# An antibody against Coccomyxa SUMO, mutation by mutation

Let's begin with a glutamate. It sits on a helix of our target, the small ubiquitin-related modifier (SUMO) from Coccomyxa, and both chains of our starting antibody Fv converge on it. Every structure here is modelled, so read each effect on binding as a prediction rather than a measurement.

Here is the target: MADEEATQAPQQDVKPEIKQDVQHLTLTVVHQDGSRVPFRVKRTTLFDKLFKAYCQKKSLDQNTLVFMGSDGQRLNAHQTPAEFDMEDGDTIEVQTHAIGGRC

And here is the starting Fv: VH: EVQLVESGGGLVQPGGSLRLSCAASGYSISDYDLHWVRQAPGKGLEWVGMINPRIGRKRFNPNFKDRFTISADTSKNTAYLQMNSLRAEDTAVYYCATRTGSHPFLAYWGQGTLVTVSS VL: DIQMTQSPSSLSASVGDRVTITCKSSQSLKDDNGDRNFLAWYQQKPGKAPKLLIYWATNLESGVPSRFSGSGSGTDFTLTISSLQPEDFATYYCQQKISSPITFGQGTKVEIK

Modelled complex:
């Protein structure tokens, strides 16, 4: 049985379908610099796959980032969109977090 | 400690309306989605719907066909269930419930409030 | 919608008996890694609100006696009471939370002889 992968192509025009697959959704990762990267995932996809895909695309270190849901809850790699009741079009905010930093 | 207390139940005629309240204490209702679940006398549990008060997201059991709506007033730490066009089959105990921060299942429940729809 | 079917609808048992209740979902409740199932078990005594017993199909909620256990994966789940006590006289519900609408099994009433 193959695991689903968190991947996303550039947004395209999509006609509404009468019965969309409610297990799949597009989540957009929004960086503090204003950039937006969409990912198509299943509701049951672990965030780990999404975070890794984002970090690979942006050449970032996942350990320096904090991912937040639209309701302000921190998202962890072992969690899924389903447990946060996420829906198509939801955003994930990503921020750089100082690790062990002194300011 | 988390506590949920429902109120506003009572006797109402068919076709009438009623608003139930769920007063929360021990946490902010903006932290977690709040759910309404009902139970007709001698019957099982039926999910009515939910609200995420921070972002205003609502979900409803389609069996109610838009007769019910859910709202929240975070300044009063209270959620509401507005029920319209009530029918005899809506007679039930109505519970509010919420999740914990550690898992999404409904760990905290109020005691319920009885709604009786009868002529 | 995901249908949840419990078996049996009711049962009678003696104090000390091992009791099993099954729950079947019409669709898989697994996450993609297969580690967690979006399934919970609740206990409800007459006149009281439901009480969460088991979450993630197998995890015991804090304060729940260890005689309760959950097992199963995918579409087939079991709640077990290893040694039935008088206070376990109640109705038990399974519940899925993988997708809306959230659905419960129809319940299993456990009566103590």

That glutamate is Glu83. Nearby, the target offers acidic loop residues (Asp71, Asp85, Glu87, Asp90) and a stretch from Lys42 to Leu46. Binder residues are marked HC or LC, for heavy or light chain, and numbered sequentially along each; unmarked residues are the target's. Each mutant is built on, and compared with, the best design so far: the incumbent.

## 1. LC N33D

With LC N33D, in CDR-L1, predicted binding is essentially unchanged. The aspartate rests against Leu46, as the asparagine does, and adds a salt bridge to Lys49. Next door, however, LC Asp32 loses its hydrogen bond and packing with Thr45, so gain and loss may cancel. We keep the starting design.

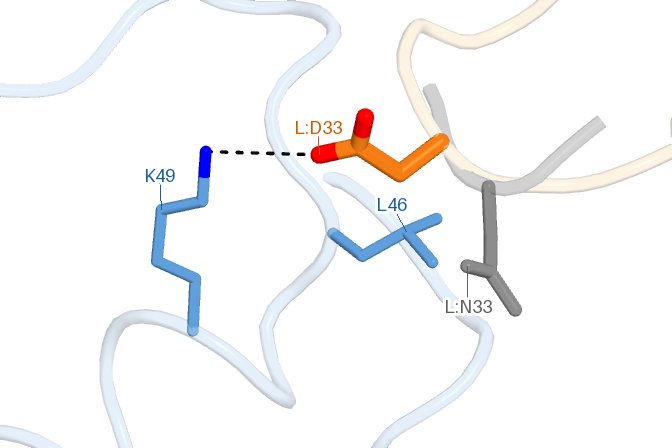
LC N33D beside Leu46 and Lys49, with the old side chain gray, the new one orange and target residues blue. Throughout, dashed lines are the polar contacts of just the one model drawn; the text goes by what most predictions agree on, which may be fewer bonds.

## 2. LC W56Y

LC W56Y, in CDR-L2, is predicted to weaken binding greatly. The tryptophan lies against Glu83, while the tyrosine mutant yields no reliable complex to inspect. Perhaps the smaller ring covers too little of the glutamate.

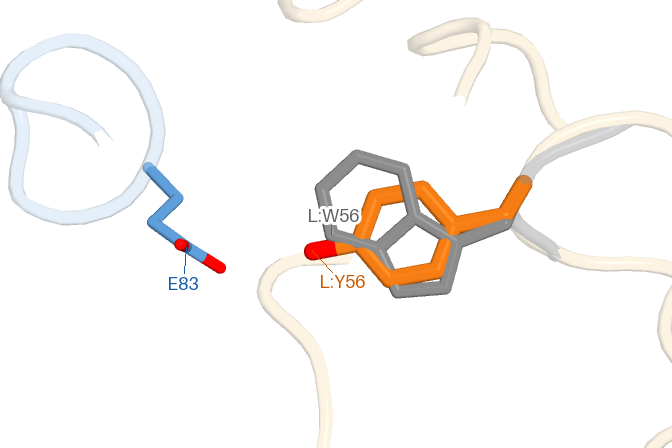
LC W56Y near Glu83, overlaid on the incumbent's pose.

## 3. HC R57D

Make HC R57D in CDR-H2, and the modelled interaction gets much weaker. The arginine pairs with Glu87 and Asp90 and hydrogen-bonds to the Asp85 backbone. The mutant cannot be placed with confidence, plausibly because it brings negative charge to an already acidic patch.

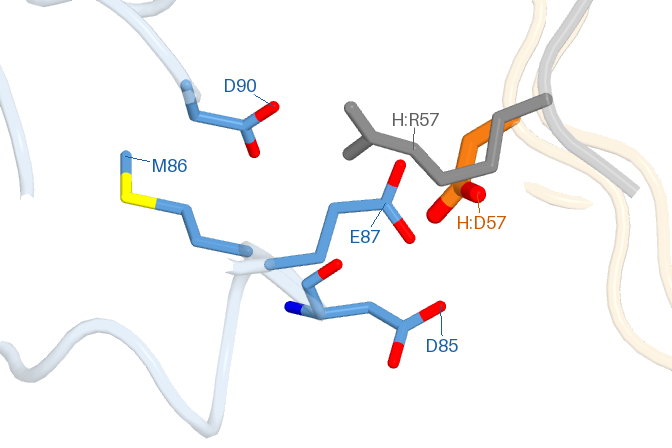
HC R57D with Asp85, Met86, Glu87 and Asp90, overlaid on the incumbent's pose.

## 4. LC I98W

For LC I98W, in CDR-L3, the modelled interaction is far weaker. The isoleucine leans on Thr44 while its backbone hydrogen-bonds to Arg43. With tryptophan, the binding geometry is uncertain; the large ring may simply not fit.

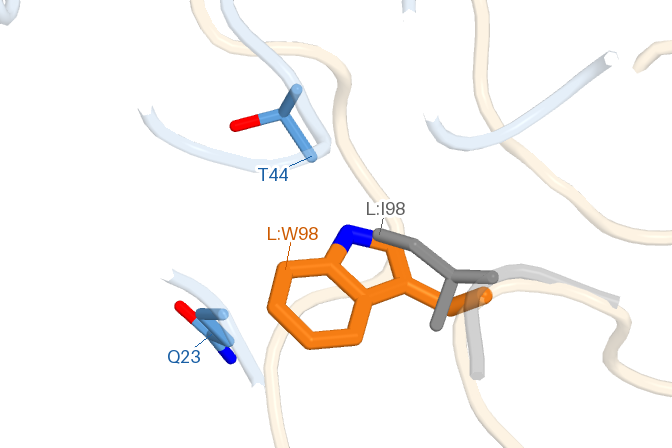
LC I98W near Gln23 and Thr44, overlaid on the incumbent's pose.

## 5. HC Y32L and LC F38D

Together, HC Y32L and LC F38D are predicted to weaken binding severely. HC Tyr32, in CDR-H1, has no lasting target contact, whereas LC Phe38, in CDR-L1, sits against Ala82 and Glu83. An aspartate beside that glutamate is the natural suspect, but with paired mutations and no dependable complex, we cannot assign blame.

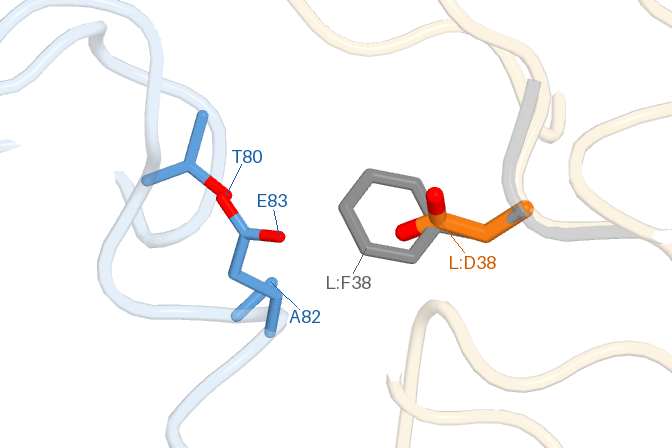
LC F38D near Thr80, Ala82 and Glu83, overlaid on the incumbent's pose.

## 6. LC I98L

LC I98L makes the modelled interaction much stronger, and becomes the incumbent. The backbone hydrogen bond to Arg43 survives while the packing against Thr44 disappears, so the contacts don't explain the gain. Leucine is isoleucine's size but branches farther from the backbone, which might let the loop settle without tryptophan's bulk.

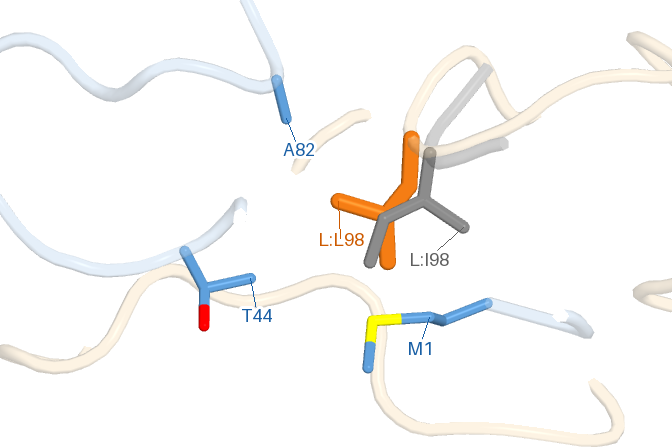
LC I98L with Met1, Thr44 and Ala82.

## 7. LC D31R

In CDR-L1, LC D31R is predicted to weaken binding sharply. The aspartate lies against Leu46; the arginine instead meets Gly89 and forms a salt bridge with Asp90, with the antibody docked differently. Notice that a new salt bridge need not make up for losing the original arrangement.

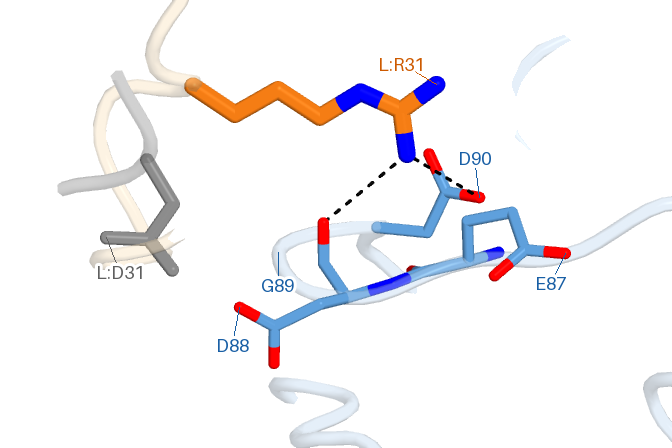
LC D31R with Glu87, Asp88, Gly89 and Asp90, the old binder overlaid on the new pose.

## 8. HC R54A

HC R54A, in CDR-H2, leaves predicted binding about level. Alanine gives up the hydrogen bond to the Asp71 backbone but still nestles against that residue, suggesting that the long, charged side chain is dispensable. The incumbent stays.

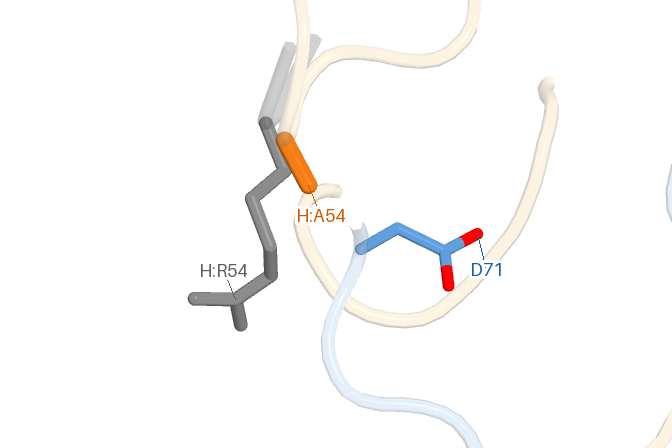
HC R54A beside Asp71.

## 9. LC D31R and LC F38L

Combine LC D31R with LC F38L, and the modelled interaction gets far weaker. The original residues touch Leu46 and the Ala82–Glu83 surface, respectively; the mutant has no trustworthy placement. Since LC D31R alone is already costly, we learn little about the leucine.

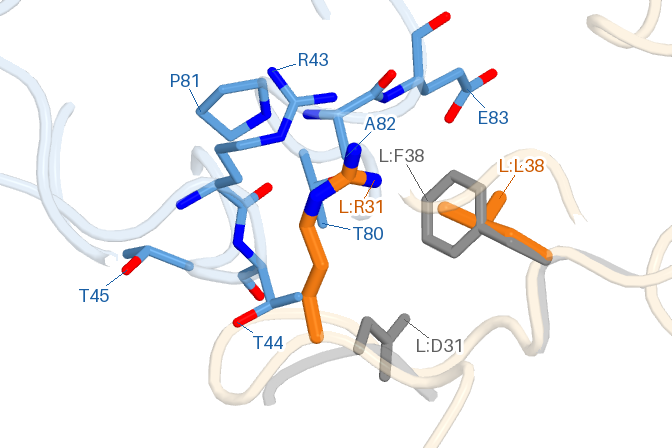
LC D31R and LC F38L near Arg43 to Thr45 and Thr80 to Glu83, overlaid on the incumbent's pose.

## 10. LC F38Q

On its own, LC F38Q is predicted to weaken binding substantially. A flexible, polar amide replaces the flat ring against Ala82 and Glu83, and no convincing complex emerges. This helix surface seems to need something phenylalanine supplies, probably a well-fitting nonpolar face.

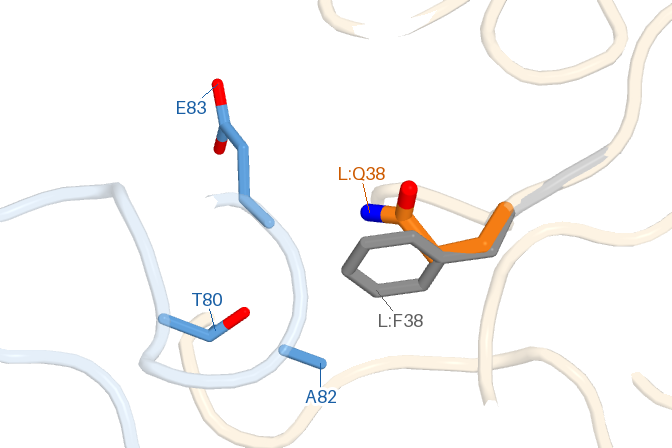
LC F38Q near Thr80, Ala82 and Glu83, overlaid on the incumbent's pose.

## 11. HC N52D

The modelled interaction becomes much weaker with HC N52D, in CDR-H2. Asparagine hydrogen-bonds to Asp71. Aspartate has nearly the same shape but cannot donate that bond, and puts negative charge beside negative charge, so repulsion is a likely cause.

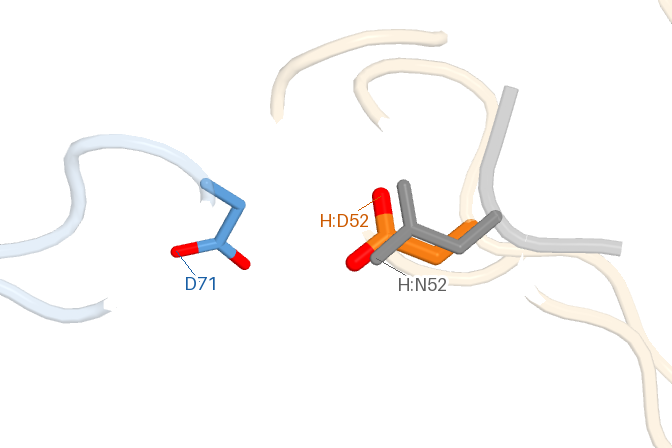
HC N52D beside Asp71.

## 12. HC R59L and LC D32G

HC R59L with LC D32G is predicted to weaken binding by a wide margin. In CDR-H2, the arginine forms salt bridges with Asp85 and Glu87, which leucine only grazes. In CDR-L1, glycine keeps the backbone hydrogen bond with Thr44 but loses aspartate's salt bridge to Lys42 and its other contacts with Thr44 and Thr45. HC Asp33 also ends up near the like-charged Asp85. Either mutation, or both, could be responsible.

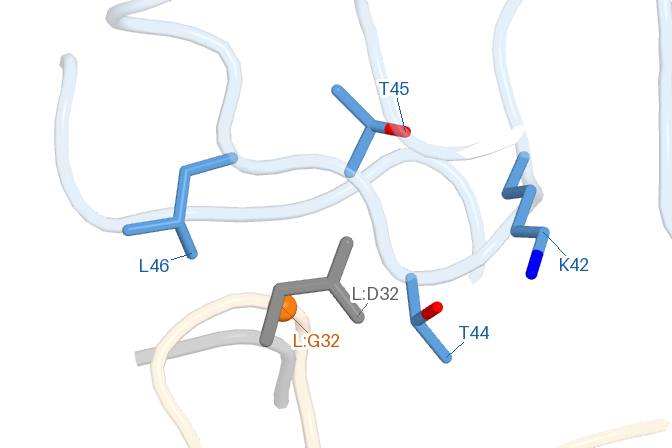
LC D32G with Lys42, Thr44, Thr45 and Leu46.

## 13. HC D31S and HC N52K

With HC D31S and HC N52K, the modelled interaction gets stronger, and both go into the incumbent. Lysine replaces the hydrogen bond to Asp71 with a salt bridge and also reaches the Phe84 backbone. Serine, in CDR-H1, just brushes Gln73, where the aspartate had no stable contact.

Elsewhere, HC Met50 settles against Asp85 and LC Asp32 gains a hydrogen bond to the Thr45 backbone, while HC Arg59 loses its bond to the Asp85 backbone. Charge complementarity would fit both the lysine and the earlier aspartate result, but we cannot separate the lysine's share from the serine's.

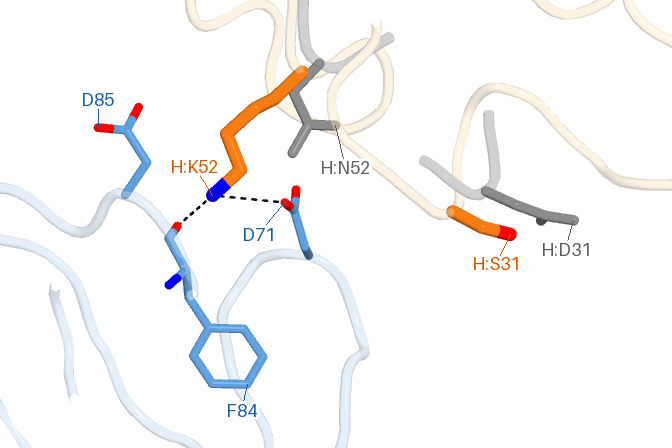
HC N52K and HC D31S with Asp71, Phe84 and Asp85.

## 14. LC F38W

LC F38W is predicted to weaken binding dramatically. Tryptophan still covers Ala82 and Glu83, but contacts shift elsewhere. HC Arg54 picks up Ser70 and Gly72, and HC Gly101 reaches Gln79. Meanwhile, LC Asp32 loses its salt bridge to Lys42, LC Asp31 leaves Leu46, and HC Arg57 releases the Asp85 backbone. The larger ring may nudge the antibody out of register, so size seems to matter here alongside nonpolar character.

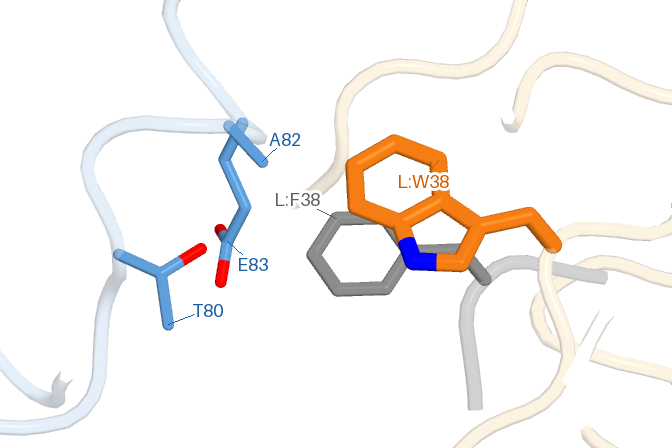
LC F38W with Thr80, Ala82 and Glu83.

## 15. LC K30A

LC K30A, in CDR-L1, is predicted to strengthen binding, and we carry it forward. Lysine and alanine alike only skim Thr44, so the contacts offer no explanation. Removing positive charge near the target's Lys42 and Arg43 might help, but that is conjecture.

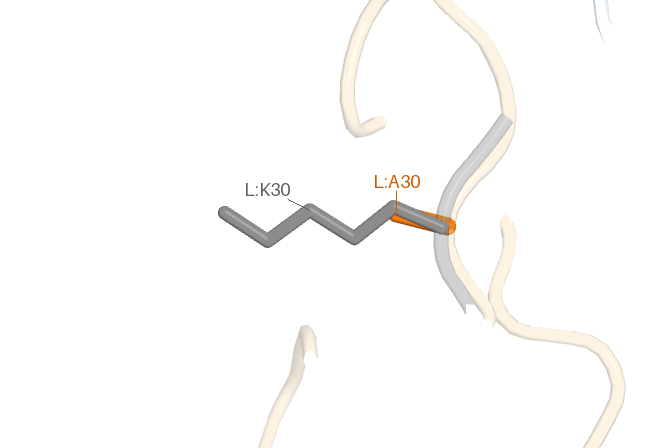
LC K30A, with no target residue close enough to draw.

## 16. HC D33P

After HC D33P, in CDR-H1, the modelled interaction is much the same. The aspartate has no persistent target contact, and proline lightly touches Asp71 and Asp85. HC Lys52 gains contacts with Asp85, and HC Arg59 leans on Glu87. But HC Arg59 loses its salt bridge to Asp85, and HC Arg57 and LC Asp32 lose hydrogen bonds to the target's backbone. These changes apparently balance, and the incumbent stays.

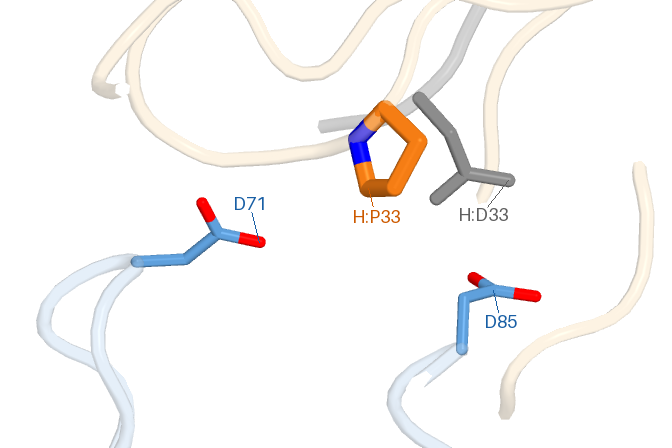
HC D33P near Asp71 and Asp85.

## What this target wants

The best design overall is mutant 15, carrying HC D31S, HC N52K, LC K30A and LC I98L. Its interface is modelled with confidence, and its predicted binding is far stronger than at the start.

Here is its sequence: VH: EVQLVESGGGLVQPGGSLRLSCAASGYSISSYDLHWVRQAPGKGLEWVGMIKPRIGRKRFNPNFKDRFTISADTSKNTAYLQMNSLRAEDTAVYYCATRTGSHPFLAYWGQGTLVTVSS VL: DIQMTQSPSSLSASVGDRVTITCKSSQSLADDNGDRNFLAWYQQKPGKAPKLLIYWATNLESGVPSRFSGSGSGTDFTLTISSLQPEDFATYYCQQKLSSPITFGQGTKVEIK

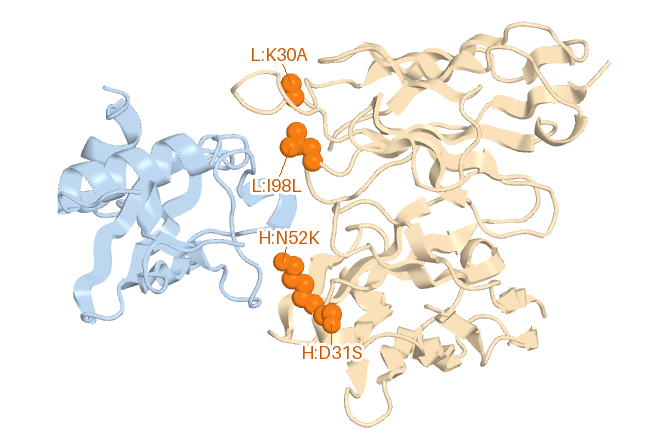
The final complex, with the target pale blue, the binder pale orange and side chains that differ from the start as orange spheres.

The predictions favor positive charge facing the acidic loops: HC Lys52 at Asp71, HC Arg57 at Glu87 and Asp90, and HC Arg59 at Asp85 and Glu87. The evidence for HC Lys52 and HC Arg59 comes from paired mutations, and HC Arg54 appears optional.

Around Glu83, they favor LC Phe38 and LC Trp56, aromatic rings of those particular sizes, with LC Arg36 supplying a salt bridge that no mutant tests. Along Lys42 to Leu46, they favor keeping LC Asp31 and, less certainly, LC Asp32, with leucine at LC 98 and alanine at LC 30.

They argue against acids at HC 52 or HC 57, arginine at LC 31, tyrosine at LC 56, glutamine at LC 38, and the bulk of tryptophan at LC 38 or LC 98.